# A nanobody at the surface of a Suppressor of fused-like domain

The starting design was a 126-residue nanobody (VHH), modelled against a Suppressor of fused-like domain-containing protein from Pseudomonadota. It sat on the target through two loops, CDR2 and CDR3.

Target sequence: MINSIFKNYLELYGEPTRKAKYKSPDGKVIQIFKWDEDQTDEGVVMYATMGASITLGDKEESCEFFIGLTPDADDIADALAEVALYGNGTTHVPNSGDTVTLSYDLWHGTKARSFMFTDGDEIVPSTKDEHGRQIWFIQLVPLFEEELSYKKEYGEDALWGAFENAEVPYWSSSRSSLFK

Starting nanobody: QVQLVESGGGLVQAGDSLRLSCAASGRTSSISAMAWFRQAPGKEREFVAAIRWISGKTYYADSVRGRFTISKDNAKNTVNLRMNSLKSEDTAIYYCAARLSRGFSWLPKERSMKYWGQGTQVTVSS

A model of the two together, with the target as the first chain:
Amino acid sequence: MINSIFKNYLELYGEPTRKAKYKSPDGKVIQIFKWDEDQTDEGVVMYATMGASITLGDKEESCEFFIGLTPDADDIADALAEVALYGNGTTHVPNSGDTVTLSYDLWHGTKARSFMFTDGDEIVPSTKDEHGRQIWFIQLVPLFEEELSYKKEYGEDALWGAFENAEVPYWSSSRSSLFK
Amino acid sequence: QVQLVESGGGLVQAGDSLRLSCAASGRTSSISAMAWFRQAPGKEREFVAAIRWISGKTYYADSVRGRFTISKDNAKNTVNLRMNSLKSEDTAIYYCAARLSRGFSWLPKERSMKYWGQGTQVTVSS
Repeated sequence: MINSIFKNYLELYGEPTRKAKYKSPDGKVIQIFKWDEDQTDEGVVMYATMGASITLGDKEESCEFFIGLTPDADDIADALAEVALYGNGTTHVPNSGDTVTLSYDLWHGTKARSFMFTDGDEIVPSTKDEHGRQIWFIQLVPLFEEELSYKKEYGEDALWGAFENAEVPYWSSSRSSLFK
Repeated sequence: QVQLVESGGGLVQAGDSLRLSCAASGRTSSISAMAWFRQAPGKEREFVAAIRWISGKTYYADSVRGRFTISKDNAKNTVNLRMNSLKSEDTAIYYCAARLSRGFSWLPKERSMKYWGQGTQVTVSS
């Protein structure tokens, strides 16, 4: 029986072109799926989690995470698995604008170490799991240290305004920080 | 759960001006972009103009650049399209659209716009 999260991904993007499986020291399992650009029709490769909903949330709701990137950066899977296991350091579903900073570069070739959580429902619509919980799909946006600092000082809207004005390609795996 | 209502359409002569308005209601605090699209009889719906909500940065189709101006009123969650130097080619149903989530391009694609108004007819006679 296909679970509701995987069914949701299948309906949107079809079979993933790559899968990775991660196990935590206490035996929790996270899967990371990848879809190529021509499967997404968004001009990006998509990476998404399955298993965060086991460890995060409550009886009413939980979440999974996704990120679109171009070109692909498959070693992001380590960072995605960590976020799926631990969220932003609590078991609550992250709010839009929350951030998490990892102790390592998010993928080879970037200096970004943080994700900002954003509302992803219009990209990957929410679904109900087999237990009746609402599962939200949260979009991750990589941030560089300087961008995180700007956000902390001036707020999320100021960061998005700066990104909009400069047309920062936050889905680019090869981009540099907007700030120095 | 955003509702969009267009107004301001009508019949005008070539060279005239019109102003379209789109009022958004419901869960409007999360709007990331609003846009105008249009559909002429027998043609596919096409992009006209868009505005990013926070920065106010604007985007225009080449066919309307310099003639049309999109603007917003943050306090009223309203987007306006001022259409100057109208041509018969501008005859179409004009649709307001909104997106809440961020996409993977700064120019919102039609398929990524989740909320749509009912449309308002603009007819430009020669």

Numbering runs sequentially along each chain, without an antibody scheme. CDR2 lay along the target helix bearing Asp157, Trp160 and Glu164 and reached the loop residue Glu167. CDR3 placed Phe104 and Trp106 against a largely hydrophobic patch around the target's Trp171, and also met its acidic Asp41 and Glu122. Every structure and effect on binding described here is a prediction, presumably a reasonable one, and none was measured.

## CDR1 and the centre of CDR3

The first variant was p.Ser32Val/p.Ser101Ala. In CDR1, Ser32 only grazed the target's Glu164, while Ser101 in CDR3 rested against target Ile123 and made a backbone hydrogen bond to Glu122. Predicted binding was improved, and this became the current lead. Val32 remained peripheral and Ala101 kept the Ile123 contact, but the hydrogen bonds from binder positions 101 and 114 to Glu122 disappeared. A methyl group may suit a hydrophobic neighbour better than a hydroxyl does, though neither substitution was tested alone.

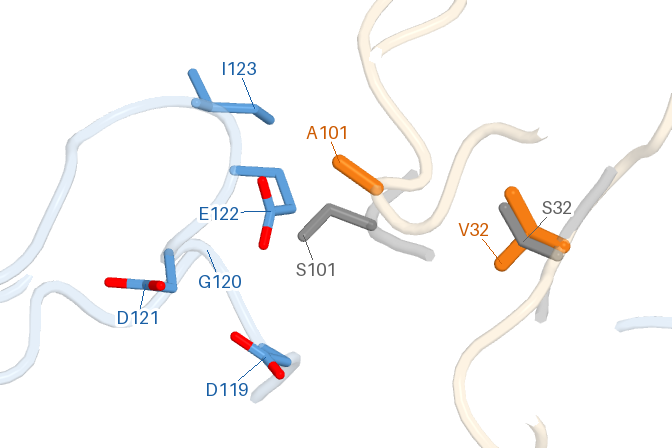
The p.Ser32Val/p.Ser101Ala variant near target Glu122 and Ile123, with old side chains gray, new ones orange and target residues blue. Here and below, any dashes link polar atoms that lie close in one sampled model; the text follows the consensus of the predictions, so the two can differ.

Next, p.Phe104Leu/p.Trp106Phe altered both central aromatics. Phe104 lay among the target's Glu42, Val44, Met46, Gly68, Ile123 and Trp171. Trp106 touched target Phe163, Glu164, Tyr170 and Trp171, and hydrogen-bonded to the backbone of Glu167 and Val168. The variant scored far below the current lead, and no reliable binding arrangement emerged. Both replacements were smaller, and phenylalanine lacks the indole NH, so lost packing and hydrogen bonding were plausible causes.

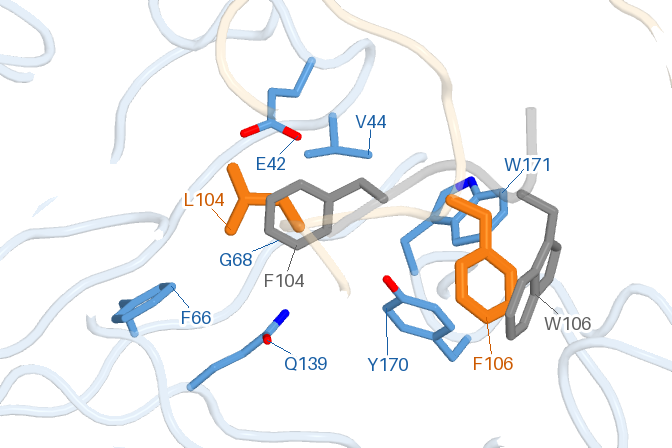
The p.Phe104Leu/p.Trp106Phe substitutions with target Val44, Gly68, Tyr170 and Trp171.

In p.Leu100Phe, the residue replaced was a CDR3 leucine that by now scarcely reached the target's Glu122. Predicted binding was essentially unchanged, and the lead was kept. Phe100 lay against Glu122 and made a backbone hydrogen bond to it, but extra hydrophobic bulk presumably offered little beside a carboxylate.

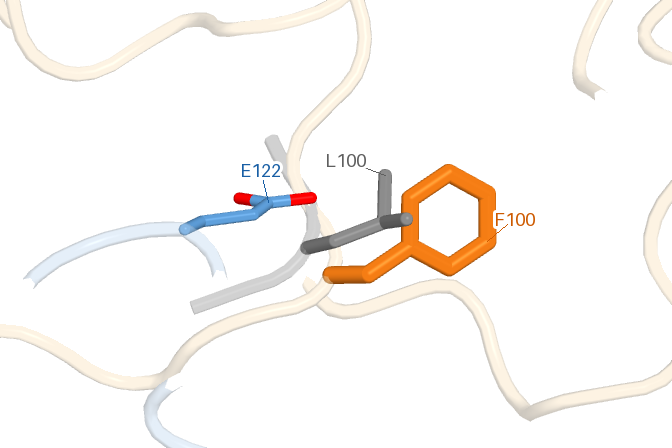
The p.Leu100Phe substitution beside target Glu122.

## Ser55 and the CDR3 contacts

The variant p.Ser55Tyr/p.Phe104Tyr involved both loops. Ser55 in CDR2 held the target's Glu164 through side-chain and backbone hydrogen bonds, and Phe104 occupied the hydrophobic patch. Together the substitutions were predicted to destabilize the complex greatly. Tyr104 kept its packing and added hydrogen bonds to target Gln139 and the Gly68 backbone. Tyr55, however, left Glu164 for Gly161 and Asn165, and the binder's Arg102 lost its salt bridge to Glu164. The weakened hold on that glutamate seemed the likelier cause.

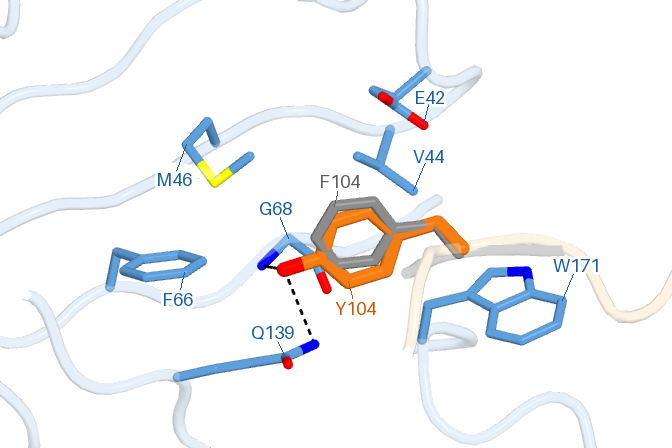
The p.Phe104Tyr substitution among target Val44, Met46, Gly68, Gln139 and Trp171.

With p.Ser55Asn/p.Leu100Tyr, the same Glu164-bound serine changed alongside the leucine at the fringe of target Glu122. This pair was expected to hurt binding badly. Tyr100 made the contacts that Phe100 had made. Asn55 kept the backbone bond to Glu164, but its side chain bonded to target Asn165 instead, while the binder's Ile54 and Lys57 lost their contacts with Asp157 and Glu167. Both replacements of Ser55 had thus given up its side-chain bond to Glu164, suggesting that a small hydroxyl fitted best, although neither was isolated.

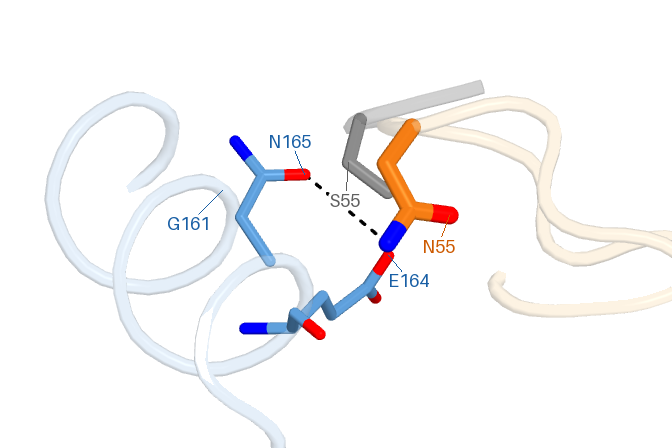
The p.Ser55Asn substitution with target Gly161, Glu164 and Asn165.

The variant p.Gly103Ser/p.Phe104Trp replaced a glycine whose backbone bonded to target Tyr170, together with the phenylalanine in the patch. It was predicted to be neutral and was not carried forward. Ser103 preserved the backbone bond. Trp104 exchanged target Met46 for Phe66 and hydrogen-bonded to Gln139, so the patch apparently had room for a larger ring without rewarding it.

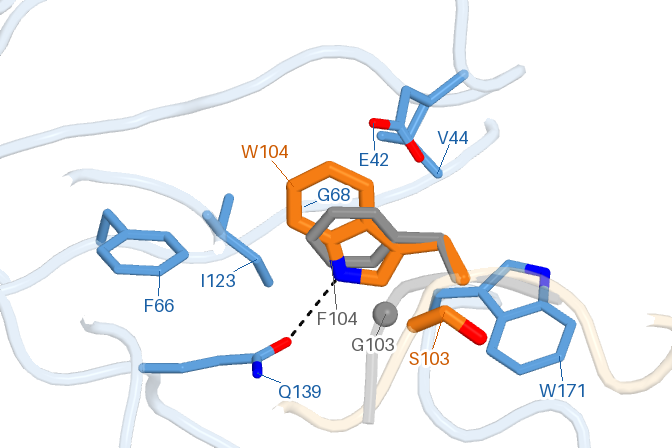
The p.Gly103Ser/p.Phe104Trp substitutions with target Val44, Phe66, Gln139 and Trp171.

Further along CDR3, p.Arg111Asn removed an arginine that formed a salt bridge with the target's Asp41. The variant scored about level with the current lead, which stayed in place. Asn111 hydrogen-bonded to the same aspartate, so a neutral polar partner seemed sufficient there.

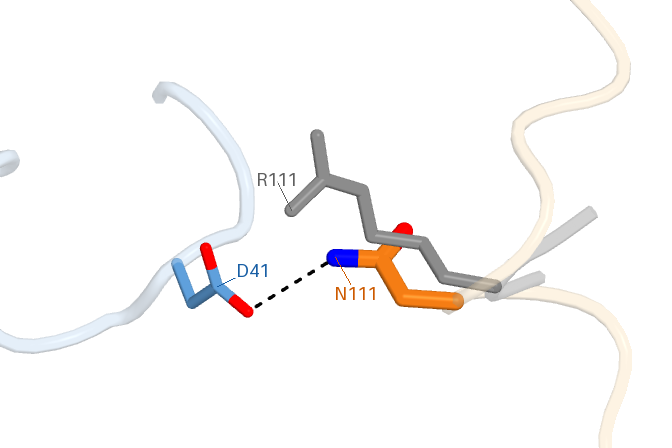
The p.Arg111Asn substitution beside target Asp41.

## The helix face and the Glu122 edge

Within CDR2, p.Ile54Val/p.Tyr59Met changed Ile54, which leaned on target Asp157 and Gly161, and Tyr59, which hydrogen-bonded to target Glu167. Predicted binding was sharply reduced, and the nanobody could not be placed with confidence. Methionine could not reproduce the tyrosine's hydroxyl bond and valine offered less surface, but this pair alone could not separate the two effects.

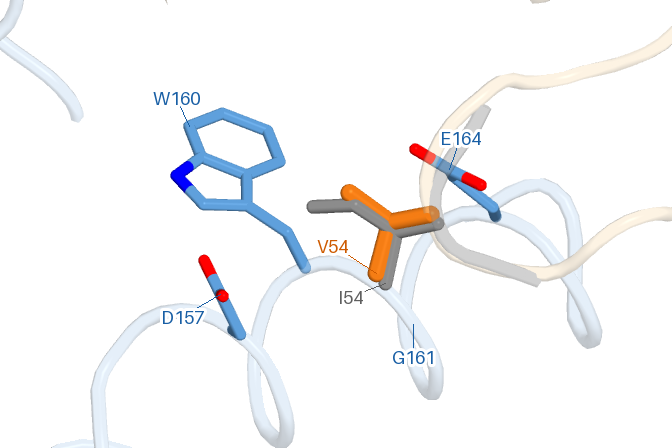
The p.Ile54Val substitution near target Asp157, Trp160 and Gly161, with the variant laid onto the earlier design's pose.

The variant p.Leu100Lys/p.Tyr115Asp changed two CDR3 neighbours of the target's Glu122: Leu100 hardly touched it, whereas Tyr115 packed against it and made a hydrogen bond. The pair was predicted to be beneficial and became the current lead. Lys100 formed a salt bridge and a backbone hydrogen bond with Glu122. Asp115 brought a like charge close to that glutamate, which would ordinarily be unfavourable. The lysine's complementary charge was therefore the more plausible source of the gain, though the substitutions were only tested together.

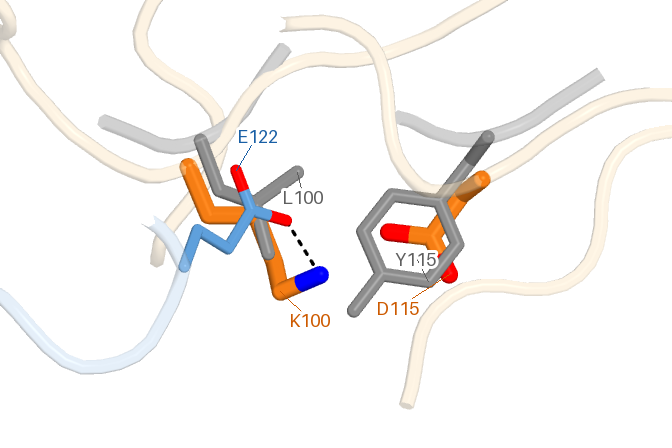
The p.Leu100Lys/p.Tyr115Asp substitutions around target Glu122.

In CDR2, p.Trp53Asn replaced a tryptophan that merely brushed the target's Glu164. Predicted binding stayed about the same, so the lead was retained. Asn53 was equally remote, suggesting that the large ring had contributed little to the interface.

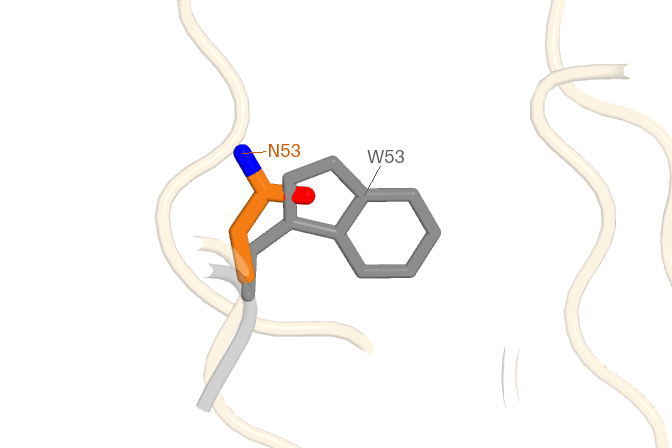
The p.Trp53Asn substitution, with no target residue close enough to be drawn.

Then came p.Ile54Trp/p.Trp106Val. In the current lead, Ile54 touched target Asp157, Trp160 and Gly161, while Trp106 stretched from Trp160 to Trp171 and bonded to the backbone of Glu167 and Val168. The variant was predicted to be strongly deleterious and yielded no trustworthy pose. Valine could replace neither the indole's broad face nor its hydrogen bonding, and a tryptophan at 54 may also have crowded the helix.

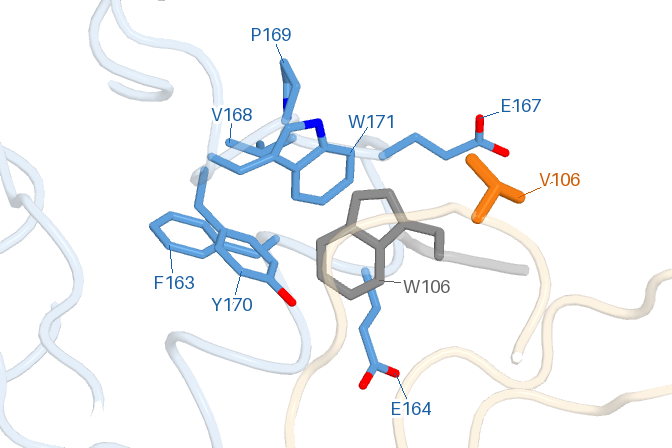
The p.Trp106Val substitution with target Phe163, Glu167, Val168, Tyr170 and Trp171.

On its own, p.Ile54Val trimmed the isoleucine lying on those same helix residues. It was expected neither to help nor to hurt, and the lead kept Ile54. Val54 lost the contact with target Trp160 but retained Asp157 and Gly161. This tolerance pointed to p.Tyr59Met, or the combination, as the cause of the earlier pair's result, although the lead had since changed.

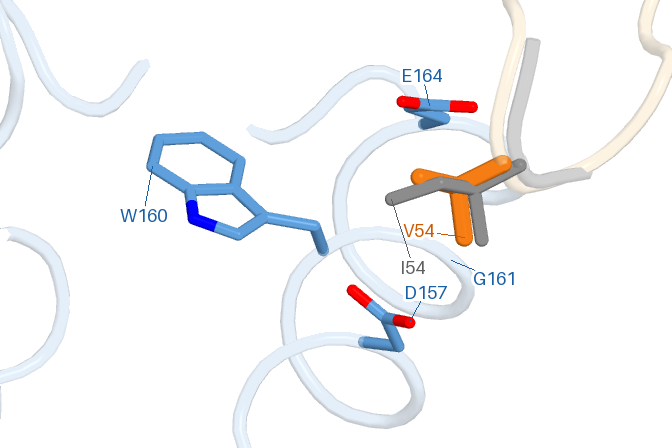
The p.Ile54Val substitution against target Asp157, Trp160 and Gly161.

## Around Glu164, Glu167 and the hydrophobic patch

The substitution p.Arg52Lys exchanged one basic residue for another at a CDR2 position that rested against the target's Glu164. It scored far below the current lead. Lys52 still touched Glu164, while the binder's Arg102 and Gly103 lost backbone bonds to target Tyr170 and Gln139, and Ala101 gained contact with Glu122. These shifts did not readily explain so large a drop, but positive charge was evidently not enough.

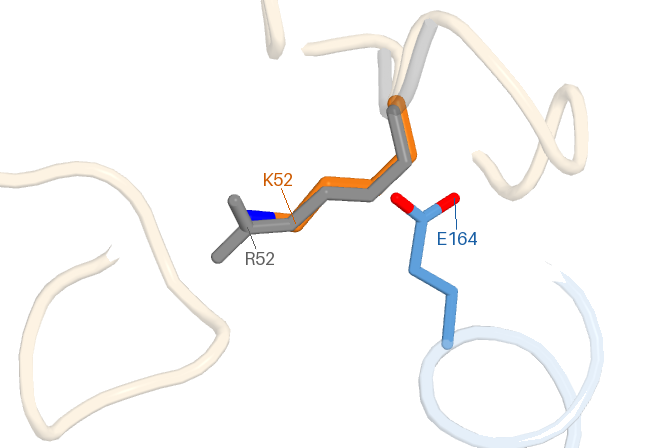
The p.Arg52Lys substitution beside target Glu164.

In p.Arg102Glu/p.Phe104Tyr, both changes fell in CDR3. Arg102 lay on target Trp160, formed a salt bridge with Glu164 and made a backbone bond to Tyr170, while Phe104 filled the patch beside Trp171. Predicted binding was greatly reduced, with no dependable model of the complex. Reversing the charge next to Glu164 probably turned attraction into repulsion, though the accompanying tyrosine could not be excluded.

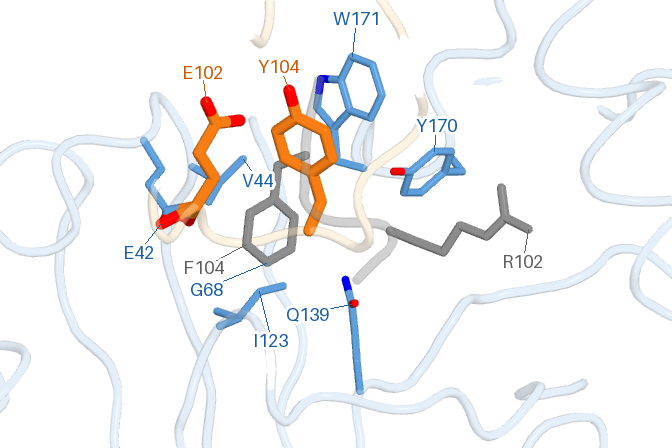
The p.Arg102Glu/p.Phe104Tyr substitutions with target Val44, Gln139, Tyr170 and Trp171.

With p.Arg52Tyr, an aromatic ring replaced the arginine resting on target Glu164. The change was predicted to stabilize the complex, and the variant became the current lead. Tyr52 still packed against Glu164. The binder's Ser55 gained contact with Gly161, Lys57 bonded to the Asn165 backbone and Arg102 to Gln139, while backbone bonds from Lys100 to Glu122, Arg102 to Tyr170 and Gly103 to Gln139 were lost. Arginine and tyrosine both have flat groups that lysine lacks, so shape may have mattered more than charge.

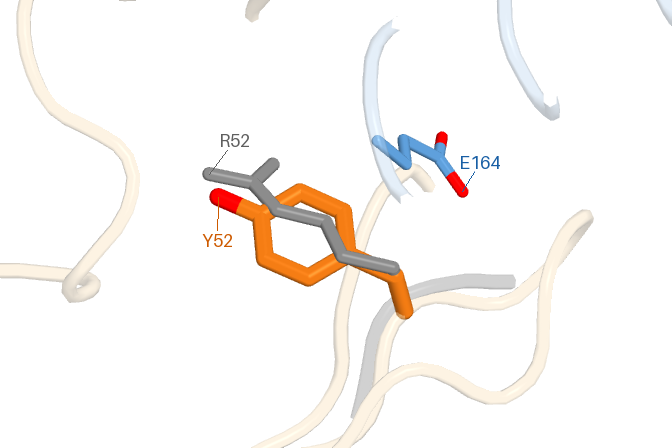
The p.Arg52Tyr substitution beside target Glu164.

Nearby, p.Tyr59Gln replaced the tyrosine that both packed against and hydrogen-bonded to target Glu167. It was expected to hurt binding severely. Gln59 preserved a hydrogen bond but lost the packing, and the binder's Lys57 gained contact with Asn165. Taken with the methionine variant, this suggested that position 59 needed the ring itself, beyond any hydrogen bond.

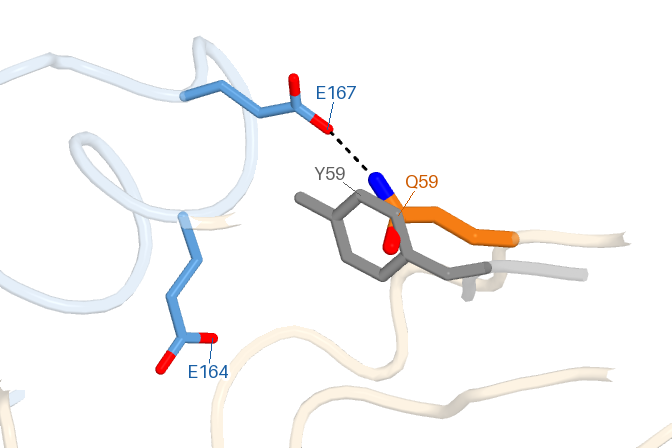
The p.Tyr59Gln substitution with target Glu164 and Glu167.

As a single substitution, p.Phe104Tyr added a hydroxyl to the ring lying among target Glu42, Val44, Met46, Gly68, Ile123 and Trp171. Predicted binding was effectively unchanged, and the lead kept Phe104. Tyr104 gained hydrogen bonds to Gln139 and the Gly68 backbone but no longer touched Glu42, Met46 or Ile123, apparently an even trade. This made p.Ser55Tyr and p.Arg102Glu the likelier liabilities in the earlier pairs, allowing for their different backgrounds.

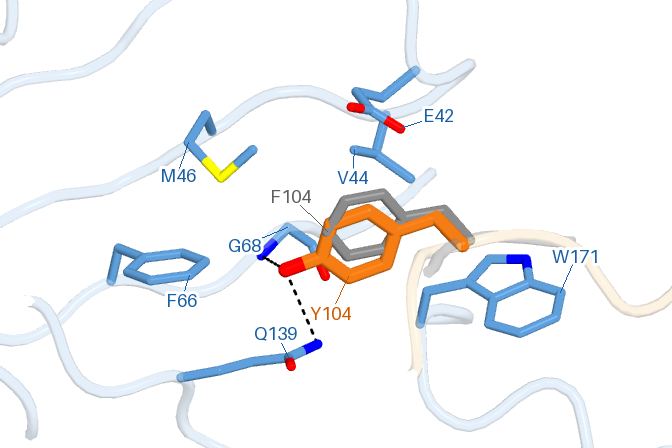
The p.Phe104Tyr substitution with target Val44, Gly68, Gln139 and Trp171.

## The whole interface

The best design overall carried p.Ser32Val/p.Arg52Tyr/p.Leu100Lys/p.Ser101Ala/p.Tyr115Asp. Its predicted binding was greatly improved over the start, and its interface was modelled with confidence.

Final nanobody: QVQLVESGGGLVQAGDSLRLSCAASGRTSSIVAMAWFRQAPGKEREFVAAIYWISGKTYYADSVRGRFTISKDNAKNTVNLRMNSLKSEDTAIYYCAARKARGFSWLPKERSMKDWGQGTQVTVSS

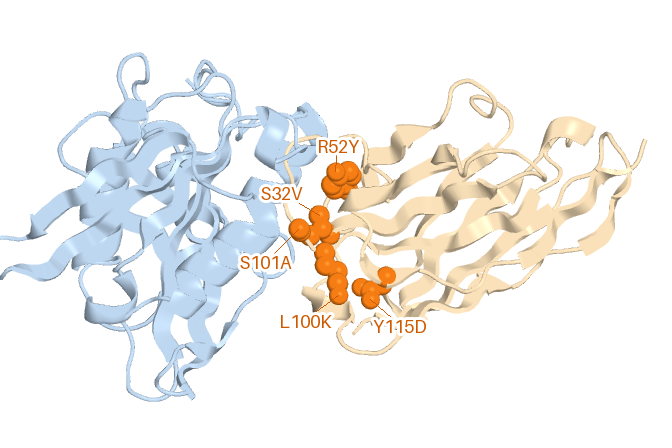
The final complex, with the target pale blue, the binder pale orange and side chains that differ from the start as orange spheres.

The predictions favored an aromatic core in CDR3: tryptophan at binder position 106, against the target's Phe163-to-Trp171 stretch, and an aromatic at 104, where phenylalanine, tyrosine and tryptophan all appeared acceptable. Around target Glu164, they favored a small hydroxyl at 55, a positive Arg102 and a flat side chain at 52, with tyrosine the best of those tried. Tyr59 seemed to need its ring against Glu167, and isoleucine or valine suited position 54. Lysine at 100, facing Glu122, and alanine at 101, against Ile123, each came with a predicted gain, though only as part of a pair. Positions 53 and 111 tolerated asparagine.

The choices to avoid, on these predictions, were lysine at 52 and glutamine at 59 and, on the less direct evidence of paired substitutions, methionine at 59, a smaller residue at 106, a larger one at 55 and an acid at 102.